# Shaping a minibinder against SepF

The surface this binder has to cover is a mostly helical patch on the cell division protein SepF from Coprobacillaceae, with hydrophobic and charged side chains lying close together. The binder is an 81-residue helical miniprotein.

Target sequence: MLENIKSWLFDESGEDNQQESHQIKNEVVRWNVNNIDQLDSIGDDFKNHKIIVCTFNDNVIKRALDFISGLCYVLQYQDIKINDDTYMFLPSYISYESKGQ

Starting binder: DPAEERRRELRFIYLSFAGGLVNDDDFDREETAERLREAVEAIVDLDGEARRLLERVVELIRAGPSREELREAFREAYAAL

The predicted pose of the binder on its target:
């Protein structure tokens, strides 16, 4: 499975001496979420291990967060509430620290 | 494409269901498993592998799995959708 990246890395570790084939791509995606039809495309970004920042319209936030909570659960993402309508979602290997709150 | 739209609808129902479980420490396992089973059974053209994995999730919910066991089963089923 694509999200089982650590297993993939072990399968490739012997080829180029030292060069690990880490697919560490710290791509950040900002979503303005206004329609539940967007959630499948957001799911694709999760599957590709992107850092995701979502600002939710009030009319979809409850349903969208239910769906995204499921994504975070199955893909071991961190879900971080920035404010009432904005959340950041991080792959598990990225450290997060909140300071000066 | 009707088949793709149905799979998208299923992914939405399924992940919302998983999210609800994560956010509810006191969920009724039997009620939850039965609701998921009914949703899976209602899908006429679900391929056999996806159906098998989703039915496995239903059985795991009833059995009272560890949180990690349940997460892995959900992940496997989601990958098939």
């Amino acid at each position: 499975m694509l999200e089982n990246i650590k297993s993939w890395l072990f399968d490739e570790s012997g080829e180029d001496n030292q060069q690990e084939s880490h697919q560490i791509k710290n791509e950040v995606v900002r979503w303005n979420v206004n329609n539940i039809d967007q959630l499948d495309s957001i799911g694709d970004d999760f599957k590709n291990h992107k850092i995701i920042v979502c600002t939710f319209n009030d009319n979809v936030i409850k349903r969208a967060l239910d769906f995204i909570s499921g994504l975070c659960y199955v893909l071991q993402y961190q879900d971080i509430k920035i404010n009432d309508d904005t959340y950041m979602f991080l792959p598990s290997y990225i450290s997060y620290e909140s300071k000066g709150q | 494409d009707p088949a793709e739209e149905r799979r998208r609808e299923l992914r939405f129902i399924y992940l919302s269901f998983a999210g609800g479980l994560v956010n509810d420490d006191d969920f009724d396992r039997e009620e939850t498993a039965e609701r998921l089973r009914e949703a899976v059974e209602a899908i006429v053209d679900l391929d056999g592998e996806a159906r098998r994995l989703l039915e496995r999730v239903v059985e795991l919910i009833r059995a009272g799995p560890s949180r990690e066991e349940l997460r892995e089963a959900f992940r496997e089923a989601y990958a098939a959708l």

Every structure and outcome here comes from computation, and none from a laboratory measurement. Each candidate is compared with the parent, the best design so far. Swaps are always in the binder, and target residues are marked as such.

## Candidate 1

Problem: Is the binder predicted to be worse after R8->K and R75->K?

Solution: No, it is expected to bind about the same. These swaps, in helices 1 and 4, keep their positive charge. Neither design settles into a trustworthy pose, and the starting binder remains the parent.

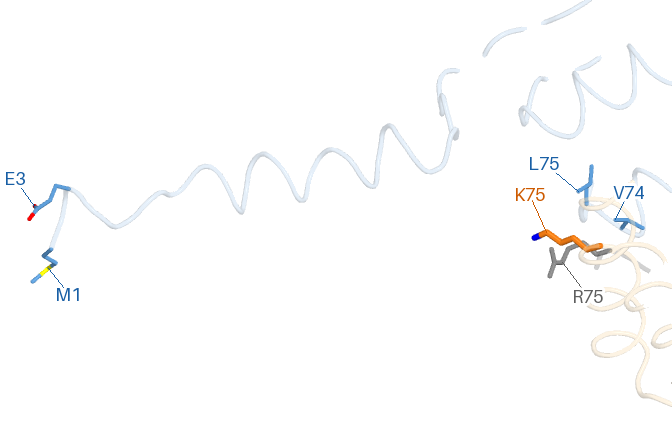
R75->K near target M1, E3, V74 and L75, with the old side chain gray, the new one orange and target residues blue. Here and below, any dashes link polar atoms that lie close in one sampled model; the text follows the consensus of the predictions, so the two can differ.

## Candidate 2

Problem: What do R67->K and A79->K do to predicted affinity?

Solution: They lower it. Helix 4 trades an arginine for lysine and gains a charge at 79. With no reliable pose, contacts cannot explain the decline.

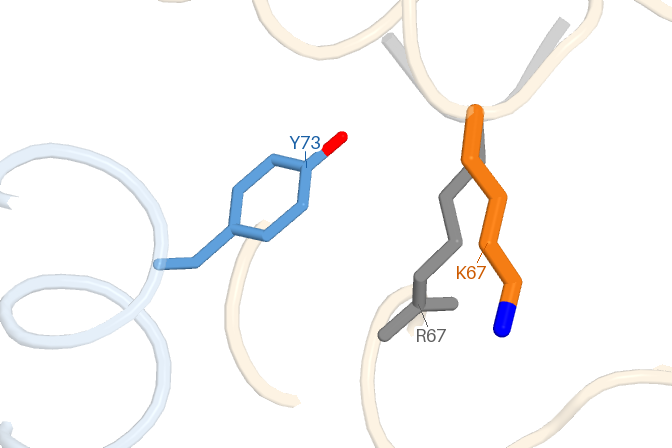
R67->K beside target Y73.

## Candidate 3

Problem: With F12->D and L70->Y, should we expect improvement?

Solution: No, expect a decline. Helix 1 exchanges an aromatic ring for an acid, while helix 4 gains a ring. Lost hydrophobic surface at 12 may matter, but the docking stays uncertain.

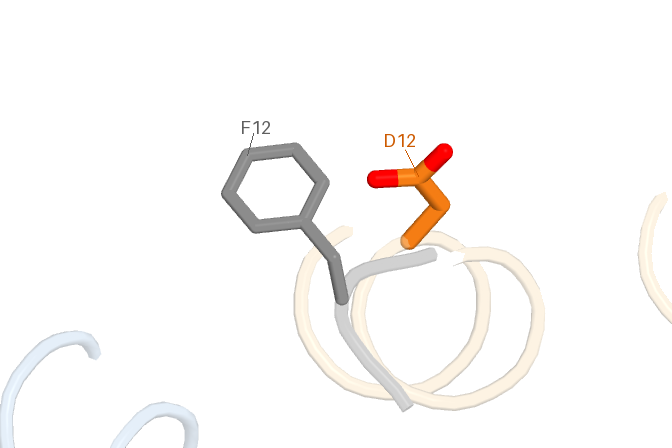
F12->D, old binder overlaid on the new pose, with no target residue close enough to draw.

## Candidate 4

Problem: Would R7->G, F12->I and R75->E make a stronger or weaker binder?

Solution: Weaker, by prediction. Two positive charges and a ring disappear, and glycine may loosen helix 1. There are still no dependable contacts to inspect.

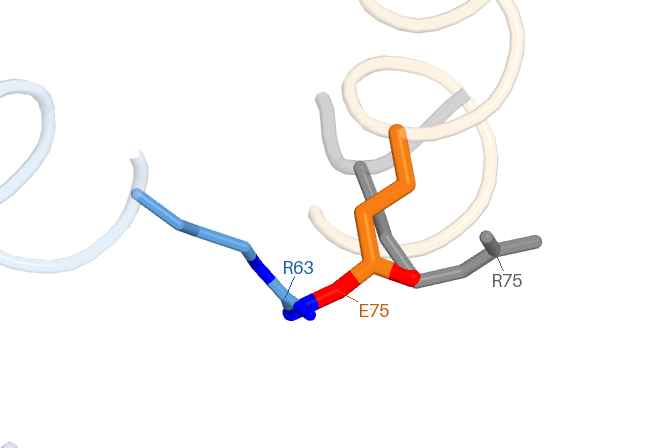
R75->E near target R63, old binder overlaid on the new pose.

## Candidate 5

Problem: Verdict on R11->Y and L70->F?

Solution: Detrimental to predicted binding. Helices 1 and 4 each gain an aromatic ring, yet the extra bulk yields no well-defined interface.

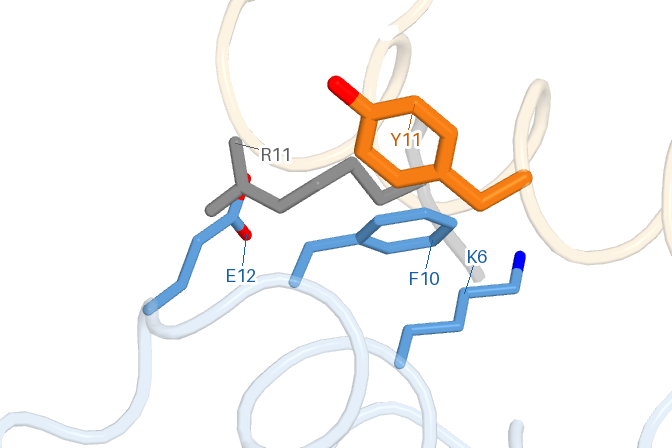
R11->Y near target K6, F10 and E12, old binder overlaid on the new pose.

## Candidate 6

Problem: Is the binder worse after A18->K, V22->A and R75->Y?

Solution: Yes, it is predicted to bind worse. Helix 1 gains a long charged side chain and loses a branched one, while helix 4 gains a ring. The placement remains too doubtful to show why.

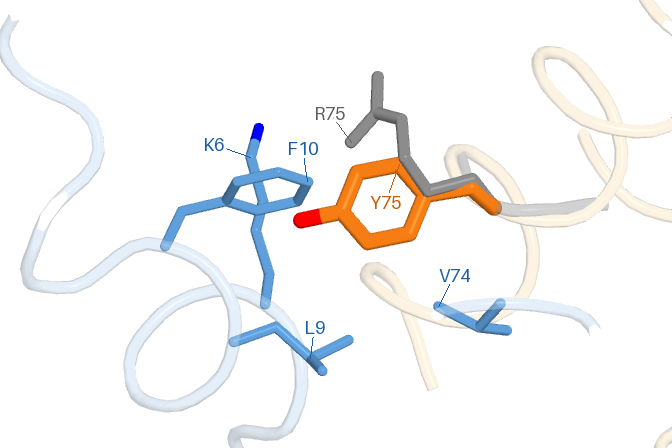
R75->Y near target K6, L9, F10 and V74, old binder overlaid on the new pose.

## Candidate 7

Problem: What do L15->I, A18->K and G19->S do to modelled affinity?

Solution: They lower it. All three sit in helix 1, where two small residues become larger and more polar. No credible pose emerges, so the parent is still the starting binder.

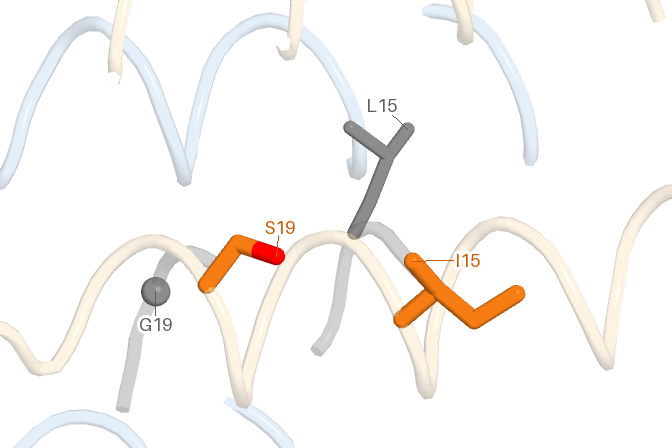
L15->I and G19->S, old binder overlaid on the new pose, with no target residue close enough to draw.

## Candidate 8

Problem: If we introduce L15->I and A79->L, should the binder improve?

Solution: Yes, a large improvement is expected, and this becomes the parent. A defined interface appears. I15, in helix 1, nestles against target F67, G70, L71 and V74, a hydrophobic patch where glycine leaves room for a branched side chain. L79, in helix 4, lies against target K47, probably along its nonpolar stem.

Neither swap can take sole credit. L15->I did not help in the company of A18->K and G19->S, so its neighbors, L79 or both seem to matter.

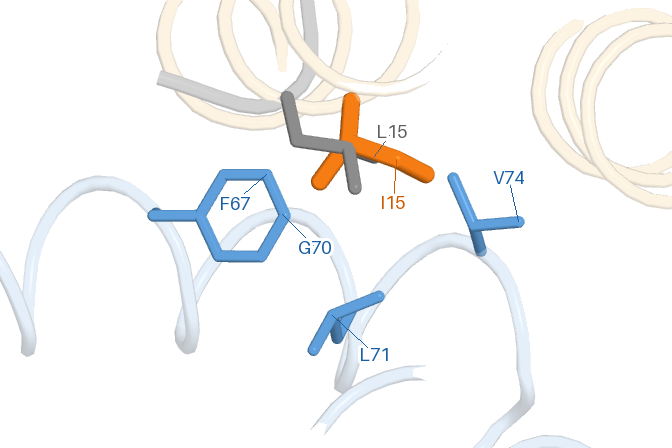
L15->I among target F67, G70, L71 and V74.

## Candidate 9

Problem: Would R75->I and L79->D give a stronger or weaker binder?

Solution: Much weaker, as modelled. In the parent, R75 rests on target V74 and L75, and L79 on target K47. The candidate has no reliable pose. Aspartate could in principle pair with that lysine, but it gives up leucine's nonpolar surface, and isoleucine lacks arginine's reach.

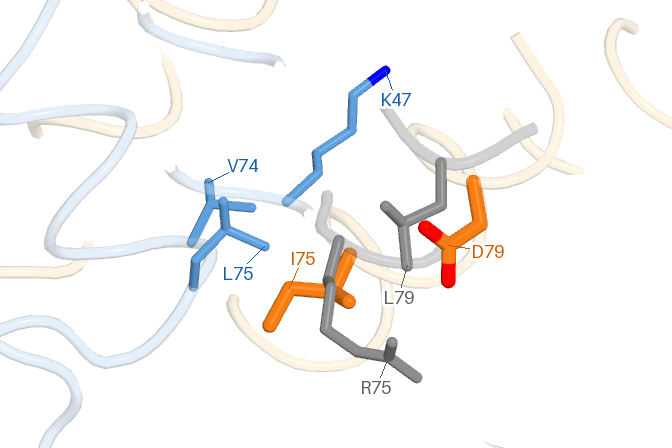
R75->I and L79->D overlaid on the parent's pose, near target K47, V74 and L75.

## Candidate 10

Problem: Verdict on R67->Y and Y78->S?

Solution: Strongly detrimental to computed binding. In helix 4, R67 lies against target Y73 and makes a backbone hydrogen bond to it, while Y78 covers target K47 and L71. Serine is probably too small to replace that ring, and the docking becomes uncertain.

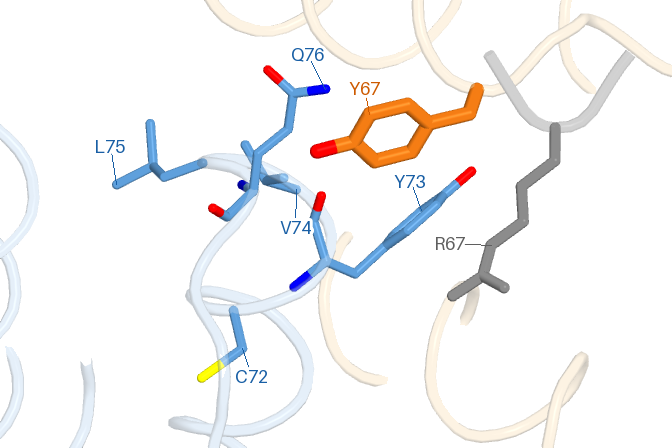
R67->Y overlaid on the parent's pose, near target Y73 and its neighbors.

## Candidate 11

Problem: Is the binder worse after V22->N and Y78->E?

Solution: Yes, it is predicted to bind far worse, without a settled pose. Both swaps put polar groups where the parent has packing: V22 on target Y73, and Y78 on target K47 and L71. Any attraction between glutamate and the lysine appears insufficient to compensate.

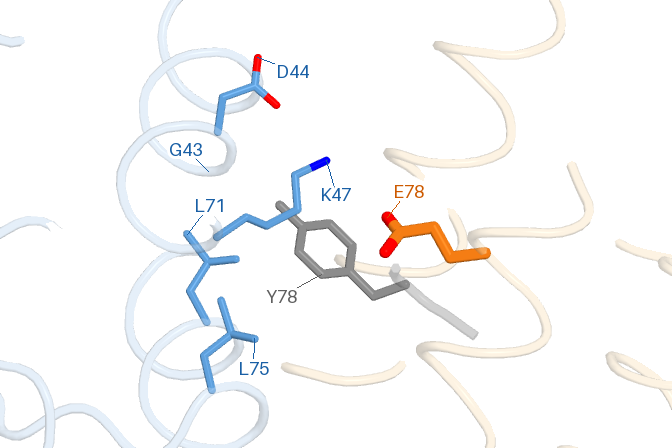
Y78->E overlaid on the parent's pose, near target G43, D44, K47, L71 and L75.

## Candidate 12

Problem: What do R11->G, V22->H and R67->Q do to expected affinity?

Solution: They lower it sharply, and the pose is no longer trustworthy. R11 forms a salt bridge with target D40, despite sitting near the like charge of target K47, and glycine cannot make that bridge. The other swaps alter two residues touching target Y73, so the blame cannot be divided.

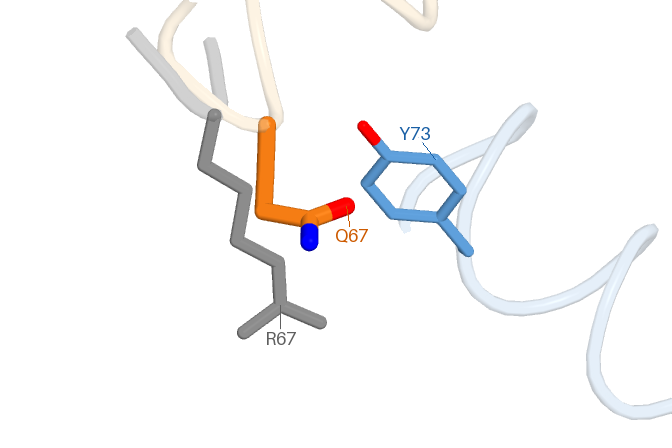
R67->Q overlaid on the parent's pose, beside target Y73.

## Candidate 13

Problem: With R8->K, R71->F and R75->I, should we expect improvement?

Solution: No, expect a steep decline and a doubtful pose. R8 leans on target D40, and R75 on target V74 and L75. R71 spans target Y73, V74 and Q76, with a backbone hydrogen bond to Y73 and another bond to V74's backbone. Phenylalanine has no side-chain donor, which may account for part of the loss.

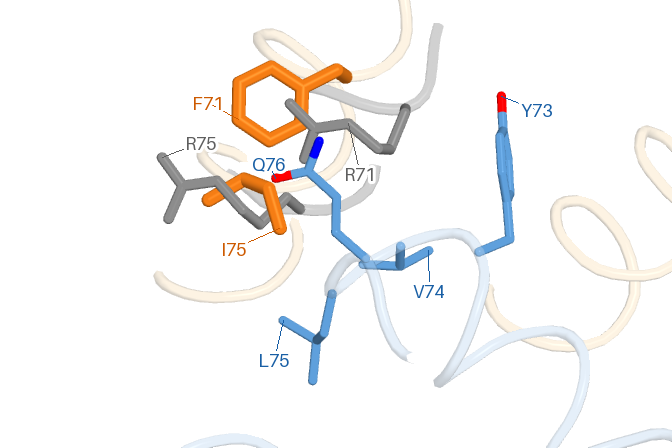
R71->F and R75->I overlaid on the parent's pose, near target Y73, V74, L75 and Q76.

## Candidate 14

Problem: Would V22->P, L70->F and R71->E make a stronger or weaker binder?

Solution: Far weaker, by prediction, with no clear docking. Proline may distort helix 1 where V22 meets target Y73, a residue L70 only grazes. Glutamate reverses R71's charge and cannot donate a hydrogen bond to the backbone of target V74.

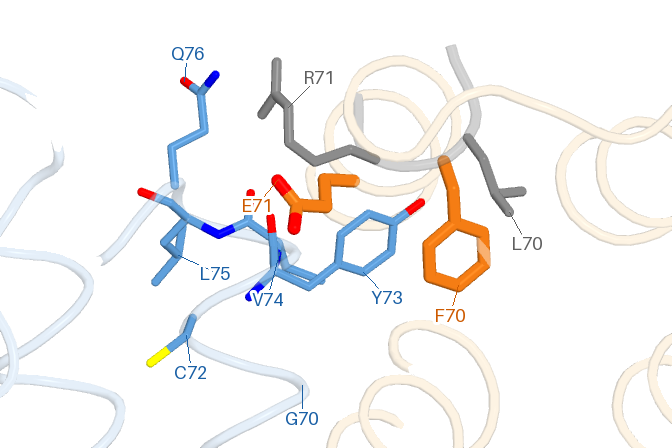
R71->E and L70->F overlaid on the parent's pose, near target G70 and C72 through Q76.

## Candidate 15

Problem: Verdict on E68->Y and L79->D?

Solution: Strongly detrimental in the model, which no longer places the binder reliably. E68 merely brushes target Q76, whereas L79 packs against target K47. This second decline involving L79->D suggests that nonpolar contact matters there, though the swap is never tested alone.

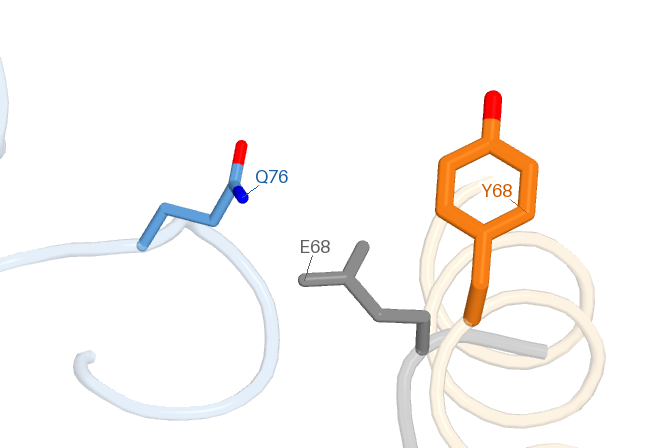
E68->Y overlaid on the parent's pose, beside target Q76.

## Candidate 16

Problem: Is the binder worse after R8->W and S16->D?

Solution: Yes, it is expected to bind far worse, and its placement is unresolved. Tryptophan removes a positive charge next to target D40. S16 lightly touches target F67, so aspartate would put a charge at the rim of the hydrophobic patch. Either could be costly.

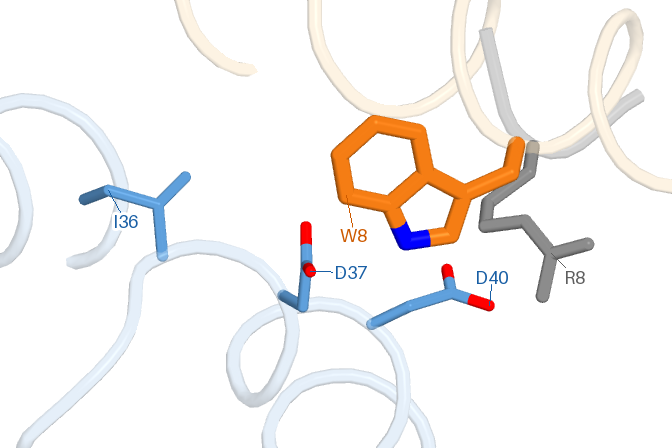
R8->W near target I36, D37 and D40.

## Candidate 17

Problem: What do R67->H and L70->K do to predicted affinity?

Solution: They lower it greatly, leaving no dependable pose. R67 packs and hydrogen-bonds at target Y73, while L70 makes only glancing contact with it. Histidine shortens the first side chain, and a charge at 70 might disturb the binder's own packing.

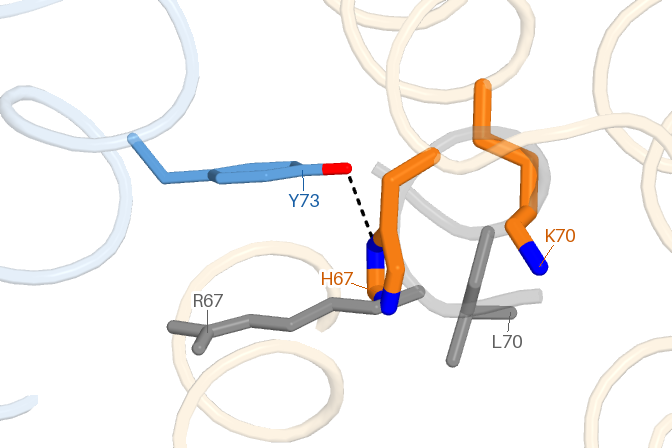
R67->H and L70->K beside target Y73.

## Candidate 18

Problem: If we introduce T32->S, V58->I and L60->A, should the binder improve?

Solution: Yes, improvement is expected, and this becomes the parent. Position 32 is in helix 2, and 58 and 60 are in helix 3. None keeps steady contact with the target before or after, so contacts do not explain the gain. The swaps may adjust how the scaffold supports the binding helices.

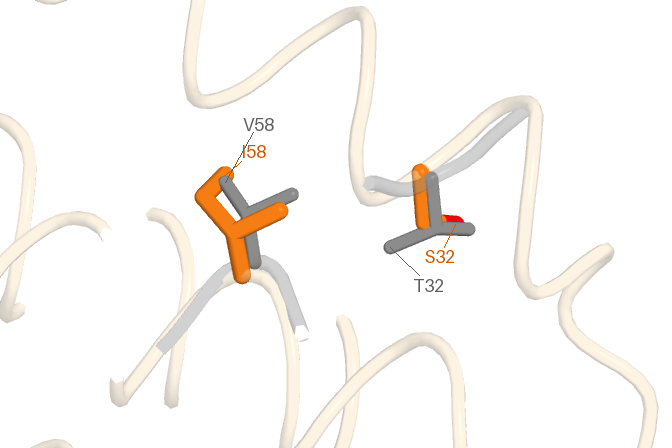
T32->S and V58->I, with no target residue close enough to draw.

## Candidate 19

Problem: Would R37->E and A42->E give a stronger or weaker binder?

Solution: Much weaker, as computed. Neither helix 2 position steadily touches the target in either design, yet R71 loses its backbone hydrogen bond to target Y73. The added negative charge may shift the fold or the docking indirectly. The parent is kept.

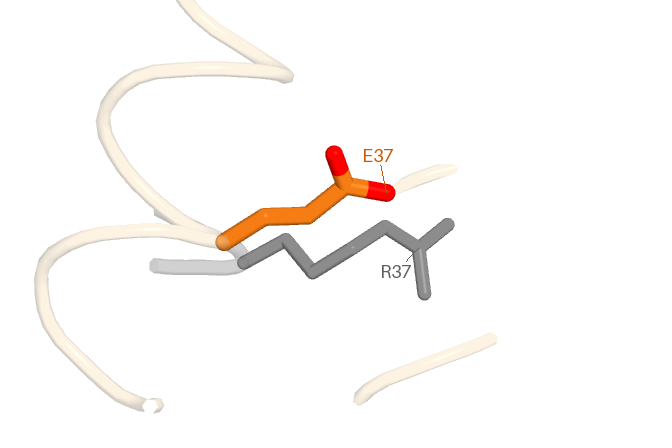
R37->E, old binder overlaid on the new pose, with no target residue close enough to draw.

## What this target wants

The best design is candidate 18, which carries L15->I, A79->L, T32->S, V58->I and L60->A. It has a confidently modelled interface and is predicted to bind far better than the start.

Final binder: DPAEERRRELRFIYISFAGGLVNDDDFDREESAERLREAVEAIVDLDGEARRLLERVIEAIRAGPSREELREAFREAYLAL

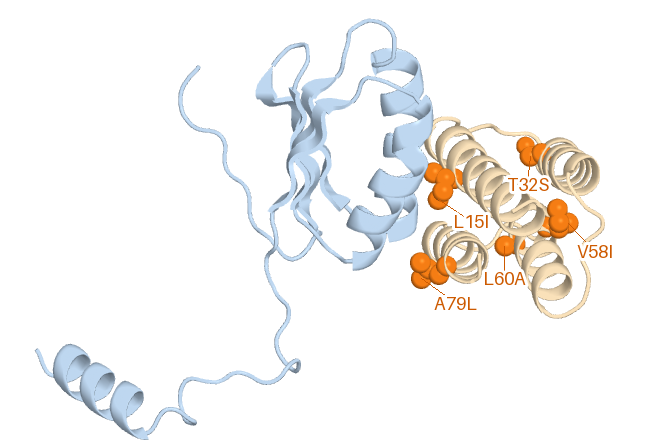
The final complex, target pale blue and binder pale orange, with side chains that differ from the start as orange spheres.

The predictions favor an interface carried by helices 1 and 4, with a hydrophobic center. Branched I15 fits target F67, G70, L71 and V74, and aromatic F12 covers target L39, D40 and F67. Small nonpolar A18 and V22 meet target Y73. Y78 and L79 supply broad packing surfaces against target K47, with Y78 also reaching target L71.

Around that center, the predictions favor arginines. R8 and R11 meet target D40, with R11 forming the salt bridge. R67 and R71 hydrogen-bond at target Y73, R71 also bonds to the backbone of target V74, and R75 packs against that valine.

They disfavor combinations that put acids at 16, 71, 78 or 79, shrink Y78, make 22 polar or proline, strip away the interface arginines, or add negative charge to helix 2. Because every candidate changes several residues at once, these preferences are inferences from groups of swaps.